# Shaping a minibinder against alkylhydroperoxidase

The target was an alkylhydroperoxidase with this sequence: MMERISLSNVGDTKFQKLLGHNSDILHSWSTLEDTLYNTGTLSAELKEQVRRTLAYGNECPYCMAKGRPDDVQKAEEIGVAVTFAHTFVHDRKAIDDTMFHVLKQYWTEKEIVELCAYVCFITASQQLGFLFQLQPN

The starting design was a 79-residue minibinder: MERFRRIIEDGAERFLELARRNPENLERIYHRMFWELYAEIEKTMSEEERREFTREFFRYFGDLYEEQQRRYEERRRRQ

The predicted pose of the binder on its target:
């Protein structure tokens, strides 16, 4: 299957080359991505498991190519984050105060904002991958 | 942890029954089960007890979920 939009020659990854049709958008998107990936206290493992969970819910073929999330999450805080992300992408109306009481057992409010911003940002990226039918390499 | 034991045992029985009926929905059942069971304990247990429940859930139910998912995937590959 071919992508719905041709890749530009601006950017390094296929996703970046789609955004590269507008270099200002690509720059701003990439800057926020770098911040969310490289700052804060949430572990890279947590972020990867959340990303994989969201990818299948958002149905981005390119994003799904890294595989499914692990079935068993050994660290309980990763289990909570993955479960929250799964509910977000599959059953958003079920999100309630109880879920945030659980989040507060593991994270400060600053960290919860980081988690939620990451979840929403990854969702936006993966929905673009869905809209454009971005295929794995 | 007599109170946790009853909740966990009843939850495990419910999970396995739902998994048997709806194996294609295992992931959704597993994650929904966590929130449902947590809601049952939230009003009656201390913060420390709720944290211990969360630890036990992901340790114990994770194993149950993994086994049920493995069985489902094996059955699908044979078809």

The binder laid its second and third helices across a mostly helical site. At the centre, the target offered a largely nonpolar surface formed by G79, V80, V82, T83, M99 and V102. Around it lay the target's more polar E76, H86, T98, H101, Q105 and Y106, along with a loop carrying R68, D71 and V72.

All structures and binding outcomes here were computed, and none was measured. Each trial made a pair of mutations in the best design so far, called the template, and was judged against it. Mutations always refer to the binder.

## The central surface and its polar rim

Trial 1 made Y38→L and T54→M, and predicted binding was reduced. The binder's Y38 had rested on target T98 and V102 and hydrogen-bonded to Q105, while its T54 lay against target Y106. The variant could not be placed reliably, leaving its contacts unknown. Leucine lacks tyrosine's reach and hydroxyl, which may have mattered, as may methionine's extra length. The starting design remained the template.

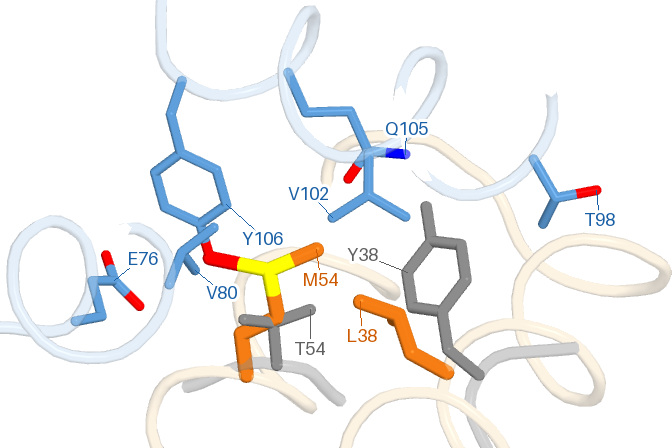
T54→M and Y38→L near target T98, V102, Q105 and Y106, with old side chains in gray, new ones in orange and target residues in blue. Dashes in these pictures mark polar contacts in a single prediction; a bond that most other predictions lack is treated as absent in the text.

Trial 2 combined F34→I with F58→I and gave a far poorer predicted binder. These rings had covered the centre of the site, F34 on target T83 and V102, and F58 on target G79 and V80. No trustworthy arrangement emerged for the variant. Isoleucine is also hydrophobic, so the loss suggested that the shape of one or both rings mattered.

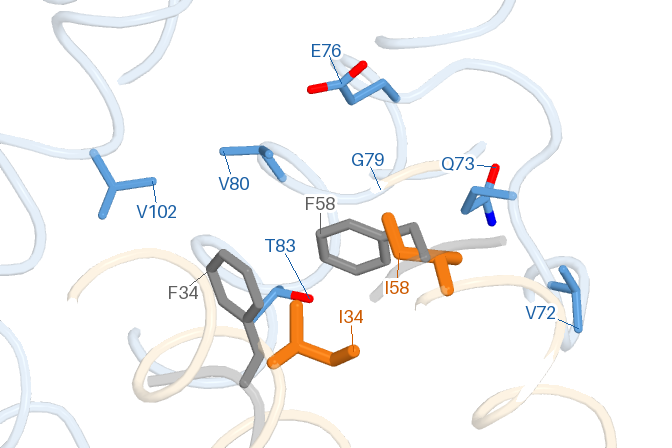
F58→I and F34→I beside target G79, V80, T83 and V102.

In trial 3, E27→L and E42→V made predicted binding much weaker. Binder E27 had formed a salt bridge with target R68 and leaned on H86, while binder E42 had hydrogen-bonded to target T98 and H101. The new complex was uncertain, but neither hydrocarbon side chain could supply those polar interactions, a plausible cost at the rim.

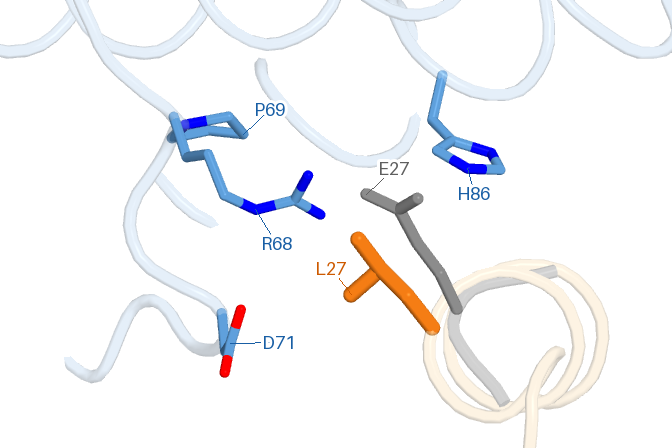
E27→L with target R68, P69, D71 and H86.

Trial 4 introduced F34→L and R55→P, which greatly reduced predicted binding. The mutations removed the ring over target T83 and V102 and the arginine that paired with target E76. Proline also lacks the backbone hydrogen that a helix relies on, so it may have distorted the binder's third helix, although the model was too uncertain to show this.

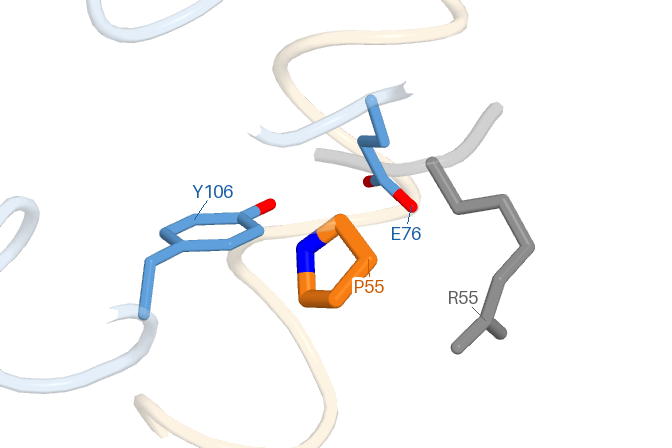
R55→P near target E76 and Y106.

Trial 5 paired R28→D with W35→L and produced a better predicted binder, which became the template. Binder W35 had touched target T83, F84, M99 and V102 and hydrogen-bonded to T87, whereas leucine kept only T83 and M99. Binder D28 just grazed target H86, where arginine had packed. A few contacts elsewhere also disappeared, including that of binder F34 with target T83. The contacts therefore did not explain the gain, though a smaller side chain may have sat more easily at position 35.

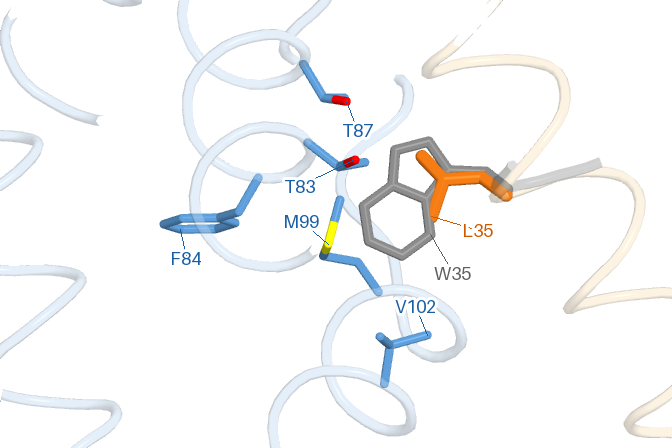
W35→L among target T83, F84, T87, M99 and V102.

## Around the target's E76 and the neighbouring loop

With F34→T and R55→N in trial 6, predicted binding was far weaker. In the template, F34 still touched target V102, and R55 lay along target E76 in a salt bridge. The variant found no dependable placement. Threonine offers little nonpolar surface and asparagine is short and neutral, so either mutation could have removed something important.

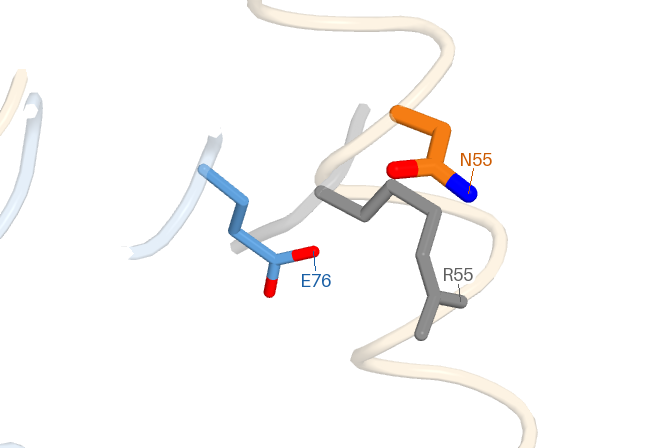
R55→N opposite target E76.

Trial 7 tested R32→G and F58→T, and the result was a much poorer predicted binder. Glycine gave up the salt bridge from binder R32 to target D91 and may have loosened the helix. Where binder F58 had covered target E76, G79 and V80, threonine only brushed Q73, K74 and E76. A glycine such as the target's G79 leaves a shallow hollow on a helix, which a ring probably filled better.

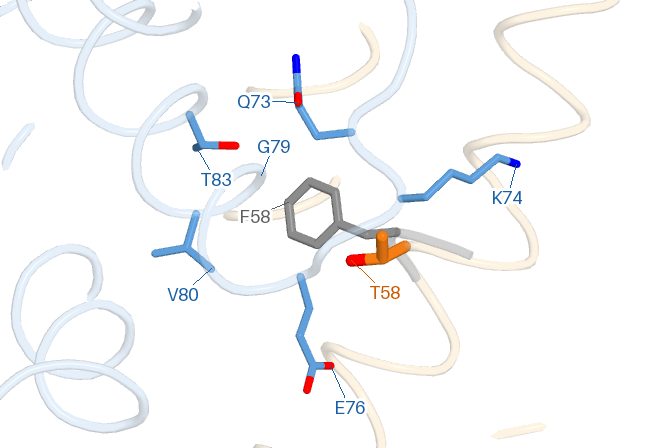
F58→T with target Q73, K74, E76, G79 and V80.

Trial 8 brought in T54→V and Q69→R, and predicted binding improved. Valine kept the contact with target Y106 while replacing threonine's hydroxyl with a methyl group, a reasonable match for an aromatic neighbour. Binder Q69 had lacked a consistent partner, but arginine formed a salt bridge with target D71 and lay against target R68, despite sharing its positive charge. Binder F34, Y65 and E66 regained contacts, while binder D63 lost a salt bridge to target K74. Either mutation could have driven the gain, and both were carried forward.

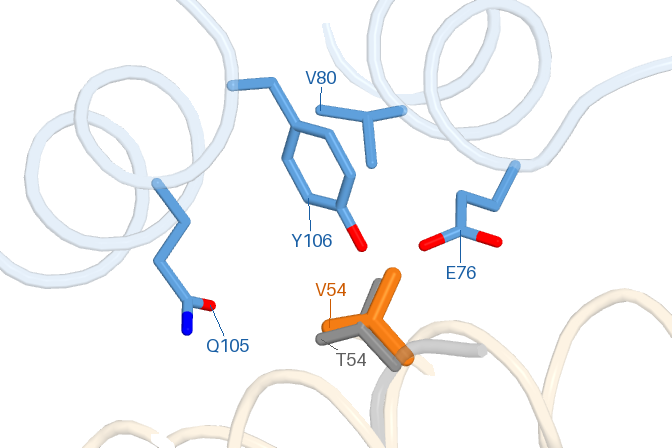
T54→V beside target E76, V80, Q105 and Y106.

In trial 9, A39→Q and G62→I sharply reduced predicted binding. Binder position 39 remained at the edge of contact with target T98. Isoleucine pressed against target D71 and V72, which glycine had scarcely reached, and binder R69 lost its packing on target R68. The added bulk may have disturbed how the helix met the loop, even as it made new contact.

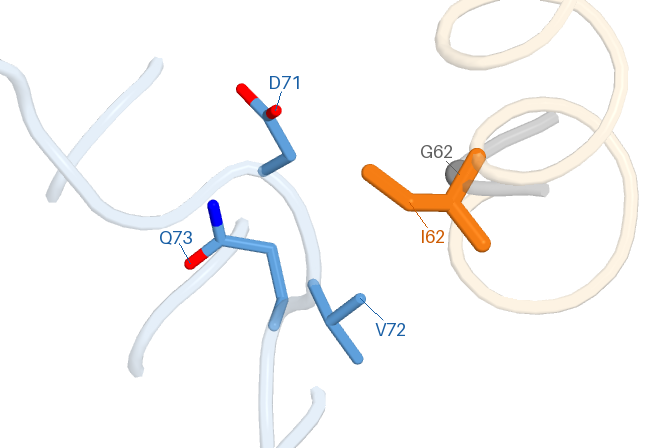
G62→I facing target D71, V72 and Q73.

## Along the binder's third helix

Trial 10 made E47→S and R51→Y, giving a far poorer predicted binder. Binder E47 had made a backbone hydrogen bond with target Q105, and R51 in this template had only skimmed target E76, Q105 and Y106. With no reliable model of the new complex, these modest contacts left the size of the loss unexplained.

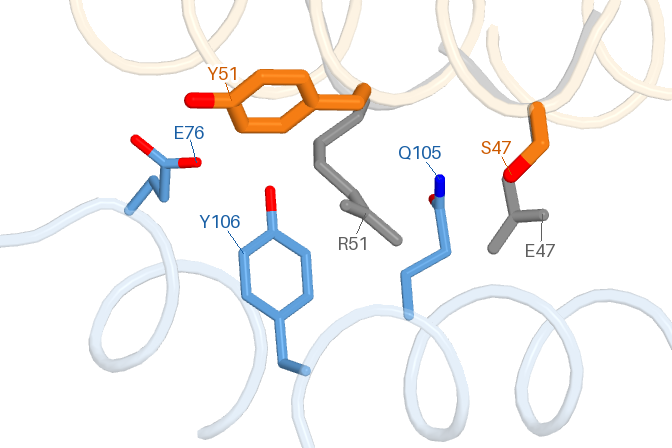
R51→Y and E47→S, laid onto the template's pose, near target E76, Q105 and Y106.

F58→K and G62→W came together in trial 11, and predicted binding was much weaker. The variant's position on the target was unresolved. In the template's arrangement, lysine would have brought a charge to the nonpolar patch at target G79 and V80, and tryptophan would have needed room beside target D71 and V72. Both were plausible sources of trouble.

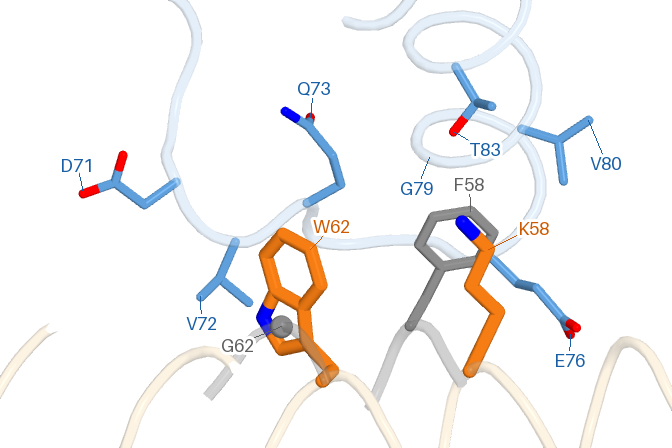
F58→K and G62→W with target D71, V72, G79 and V80.

Trial 12 combined R51→D with D63→N, which reduced predicted binding. Binder D51 stayed in faint contact with target Q105 and Y106 but no longer reached E76, and binder N63 grazed target V72 as aspartate had. Binder F58 even gained contact with target E76. These small shifts explained little, although a negative charge near that glutamate may have been unfavorable.

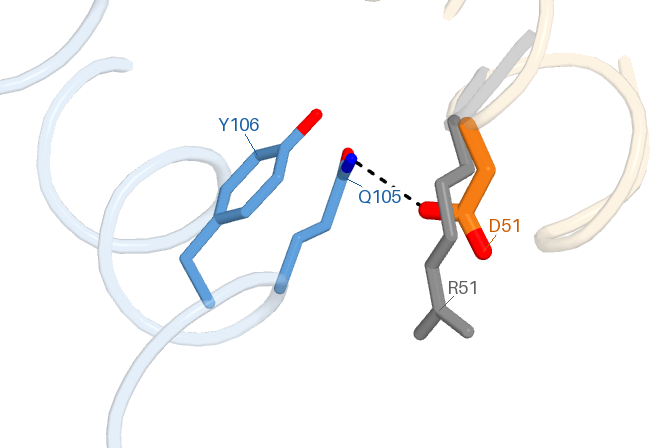
R51→D next to target Q105 and Y106.

Trial 13, with V54→W and F58→Y, yielded a much poorer predicted binder. Valine had sat against target Y106 and phenylalanine against target G79 and V80, and their replacements could not be located with confidence. Tryptophan may have been too large for the space, or tyrosine's hydroxyl may have lacked a partner on the nonpolar patch.

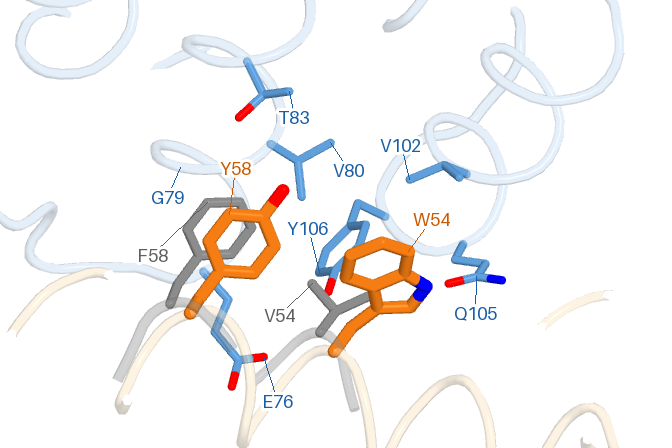
F58→Y and V54→W near target E76, G79, V80 and Y106.

In trial 14, R55→F and E66→M left predicted binding greatly reduced. Phenylalanine still lay against target E76 but could not form a salt bridge. Methionine removed a negative charge near target D71, yet it also left D71 and V72 for a glancing touch on Q73. Binder Y65 lost its packing on target D71, and binder R69 its salt bridge there. Losing charge pairing at both places probably outweighed any relief from repulsion.

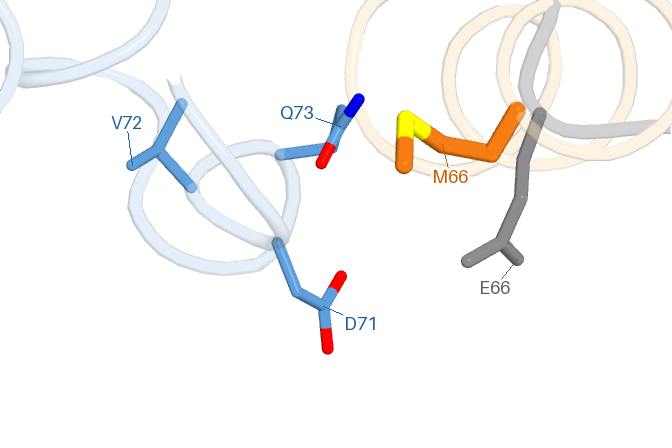
E66→M alongside target D71, V72 and Q73.

## The two ends of the interface and the surface between

Trial 15 introduced E27→Y and Y38→R, and predicted binding was far weaker. Binder E27 had paired with target R68 at one end of the site, while binder Y38 had contacted target T98, V102 and Q105 at the other. The prediction settled on no clear complex. Tyrosine could not replace the negative charge at position 27, and arginine was probably a poor substitute for a ring over target V102.

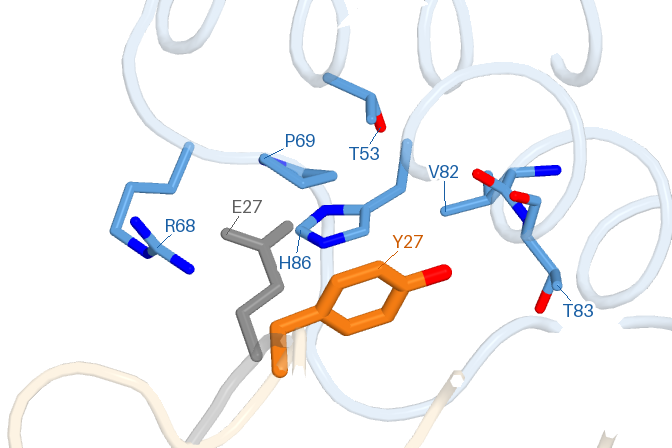
E27→Y, laid onto the template's pose, with target R68, P69, V82 and H86.

Trial 16 reversed two charges with E42→K and E47→R, and predicted binding was stronger. Lysine gave up glutamate's hydrogen bonds to target T98 and H101 but packed against both, as its long hydrocarbon stem allows. Where binder E47 had made a backbone hydrogen bond with target Q105, arginine bonded to the backbone of both K104 and Q105 and rested on Q105.

Binder Y38 also switched its hydrogen bond from target Q105 to H101, and binder R50 gained contact with that histidine. Backbone carbonyls near the end of a helix suit a positive hydrogen-bond donor, which may have helped, though neither mutation was tested alone. Both entered the template.

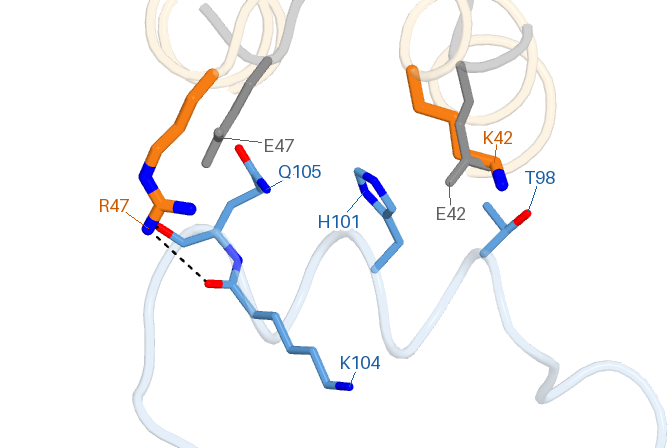
E42→K and E47→R with target T98, H101, K104 and Q105.

After Y65→L and E66→A in trial 17, predicted binding was essentially unchanged. Both smaller residues still touched target D71. Alanine removed the like charge beside it but lost target V72, and binder E27 and F58 shed some packing. These effects may have cancelled, or the two side chains may have contributed little. The template stayed as it was.

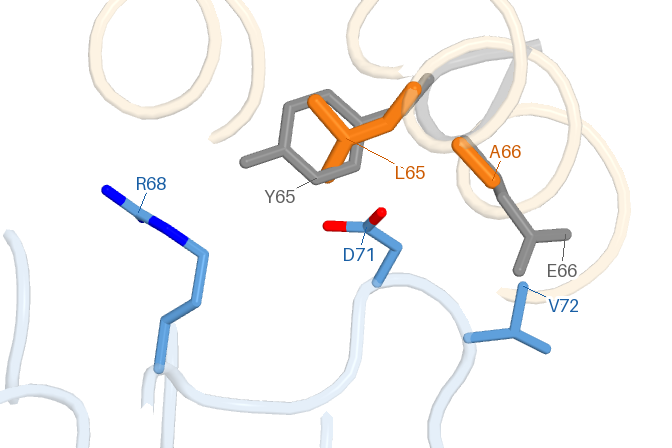
E66→A and Y65→L beside target R68, D71 and V72.

Trial 18 paired R50→W with F58→L and gave a far poorer predicted binder. Binder R50 had touched target H101 and hydrogen-bonded to Q105, whereas tryptophan lay on V102 and Q105 without that bond. Leucine made only light contacts around target E76 and G79 and no longer reached V80. Binder F34 also lost target V102, so poorer coverage of the centre was a likely contributor.

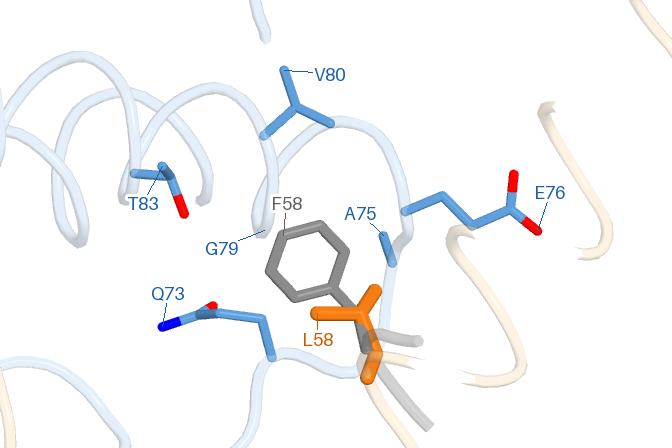
F58→L among target Q73, A75, E76, G79 and V80.

## What this target wants from a binder

The best design overall came from trial 16 and was a far better predicted binder than the start. It carried R28→D, W35→L, E42→K, E47→R, T54→V and Q69→R.

Its sequence was: MERFRRIIEDGAERFLELARRNPENLEDIYHRMFLELYAEIKKTMSREERREFVREFFRYFGDLYEEQRRRYEERRRRQ

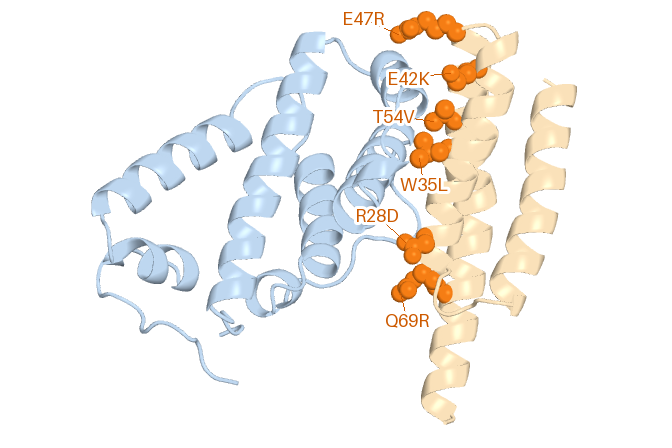
The whole final complex, with the target in pale blue, the binder in pale orange and the side chains that differ from the start as orange spheres.

Because mutations came in pairs, the preferences of single positions remain inferences. At the centre, the predictions favored binder F58 over target G79 and V80, F34 over target T83 and V102, and Y38 against target H101 and V102. Every variant that replaced one of these rings had weaker predicted binding. Beside them, compact nonpolar residues suited binder positions 35 and 54.

At the rim, the predictions favored complementary charges, with binder E27, R55 and R69 meeting target R68, E76 and D71, respectively. They also favored long, basic side chains at binder positions 42, 47 and 50, along the target helix from T98 to Q105. Binder positions 65 and 66 tolerated leucine and alanine.

The changes to avoid, by these predictions, were replacing the central rings even with other hydrophobic residues, removing the charges at binder positions 27 and 55, adding bulk at positions 54 or 62, and putting proline into a contact helix.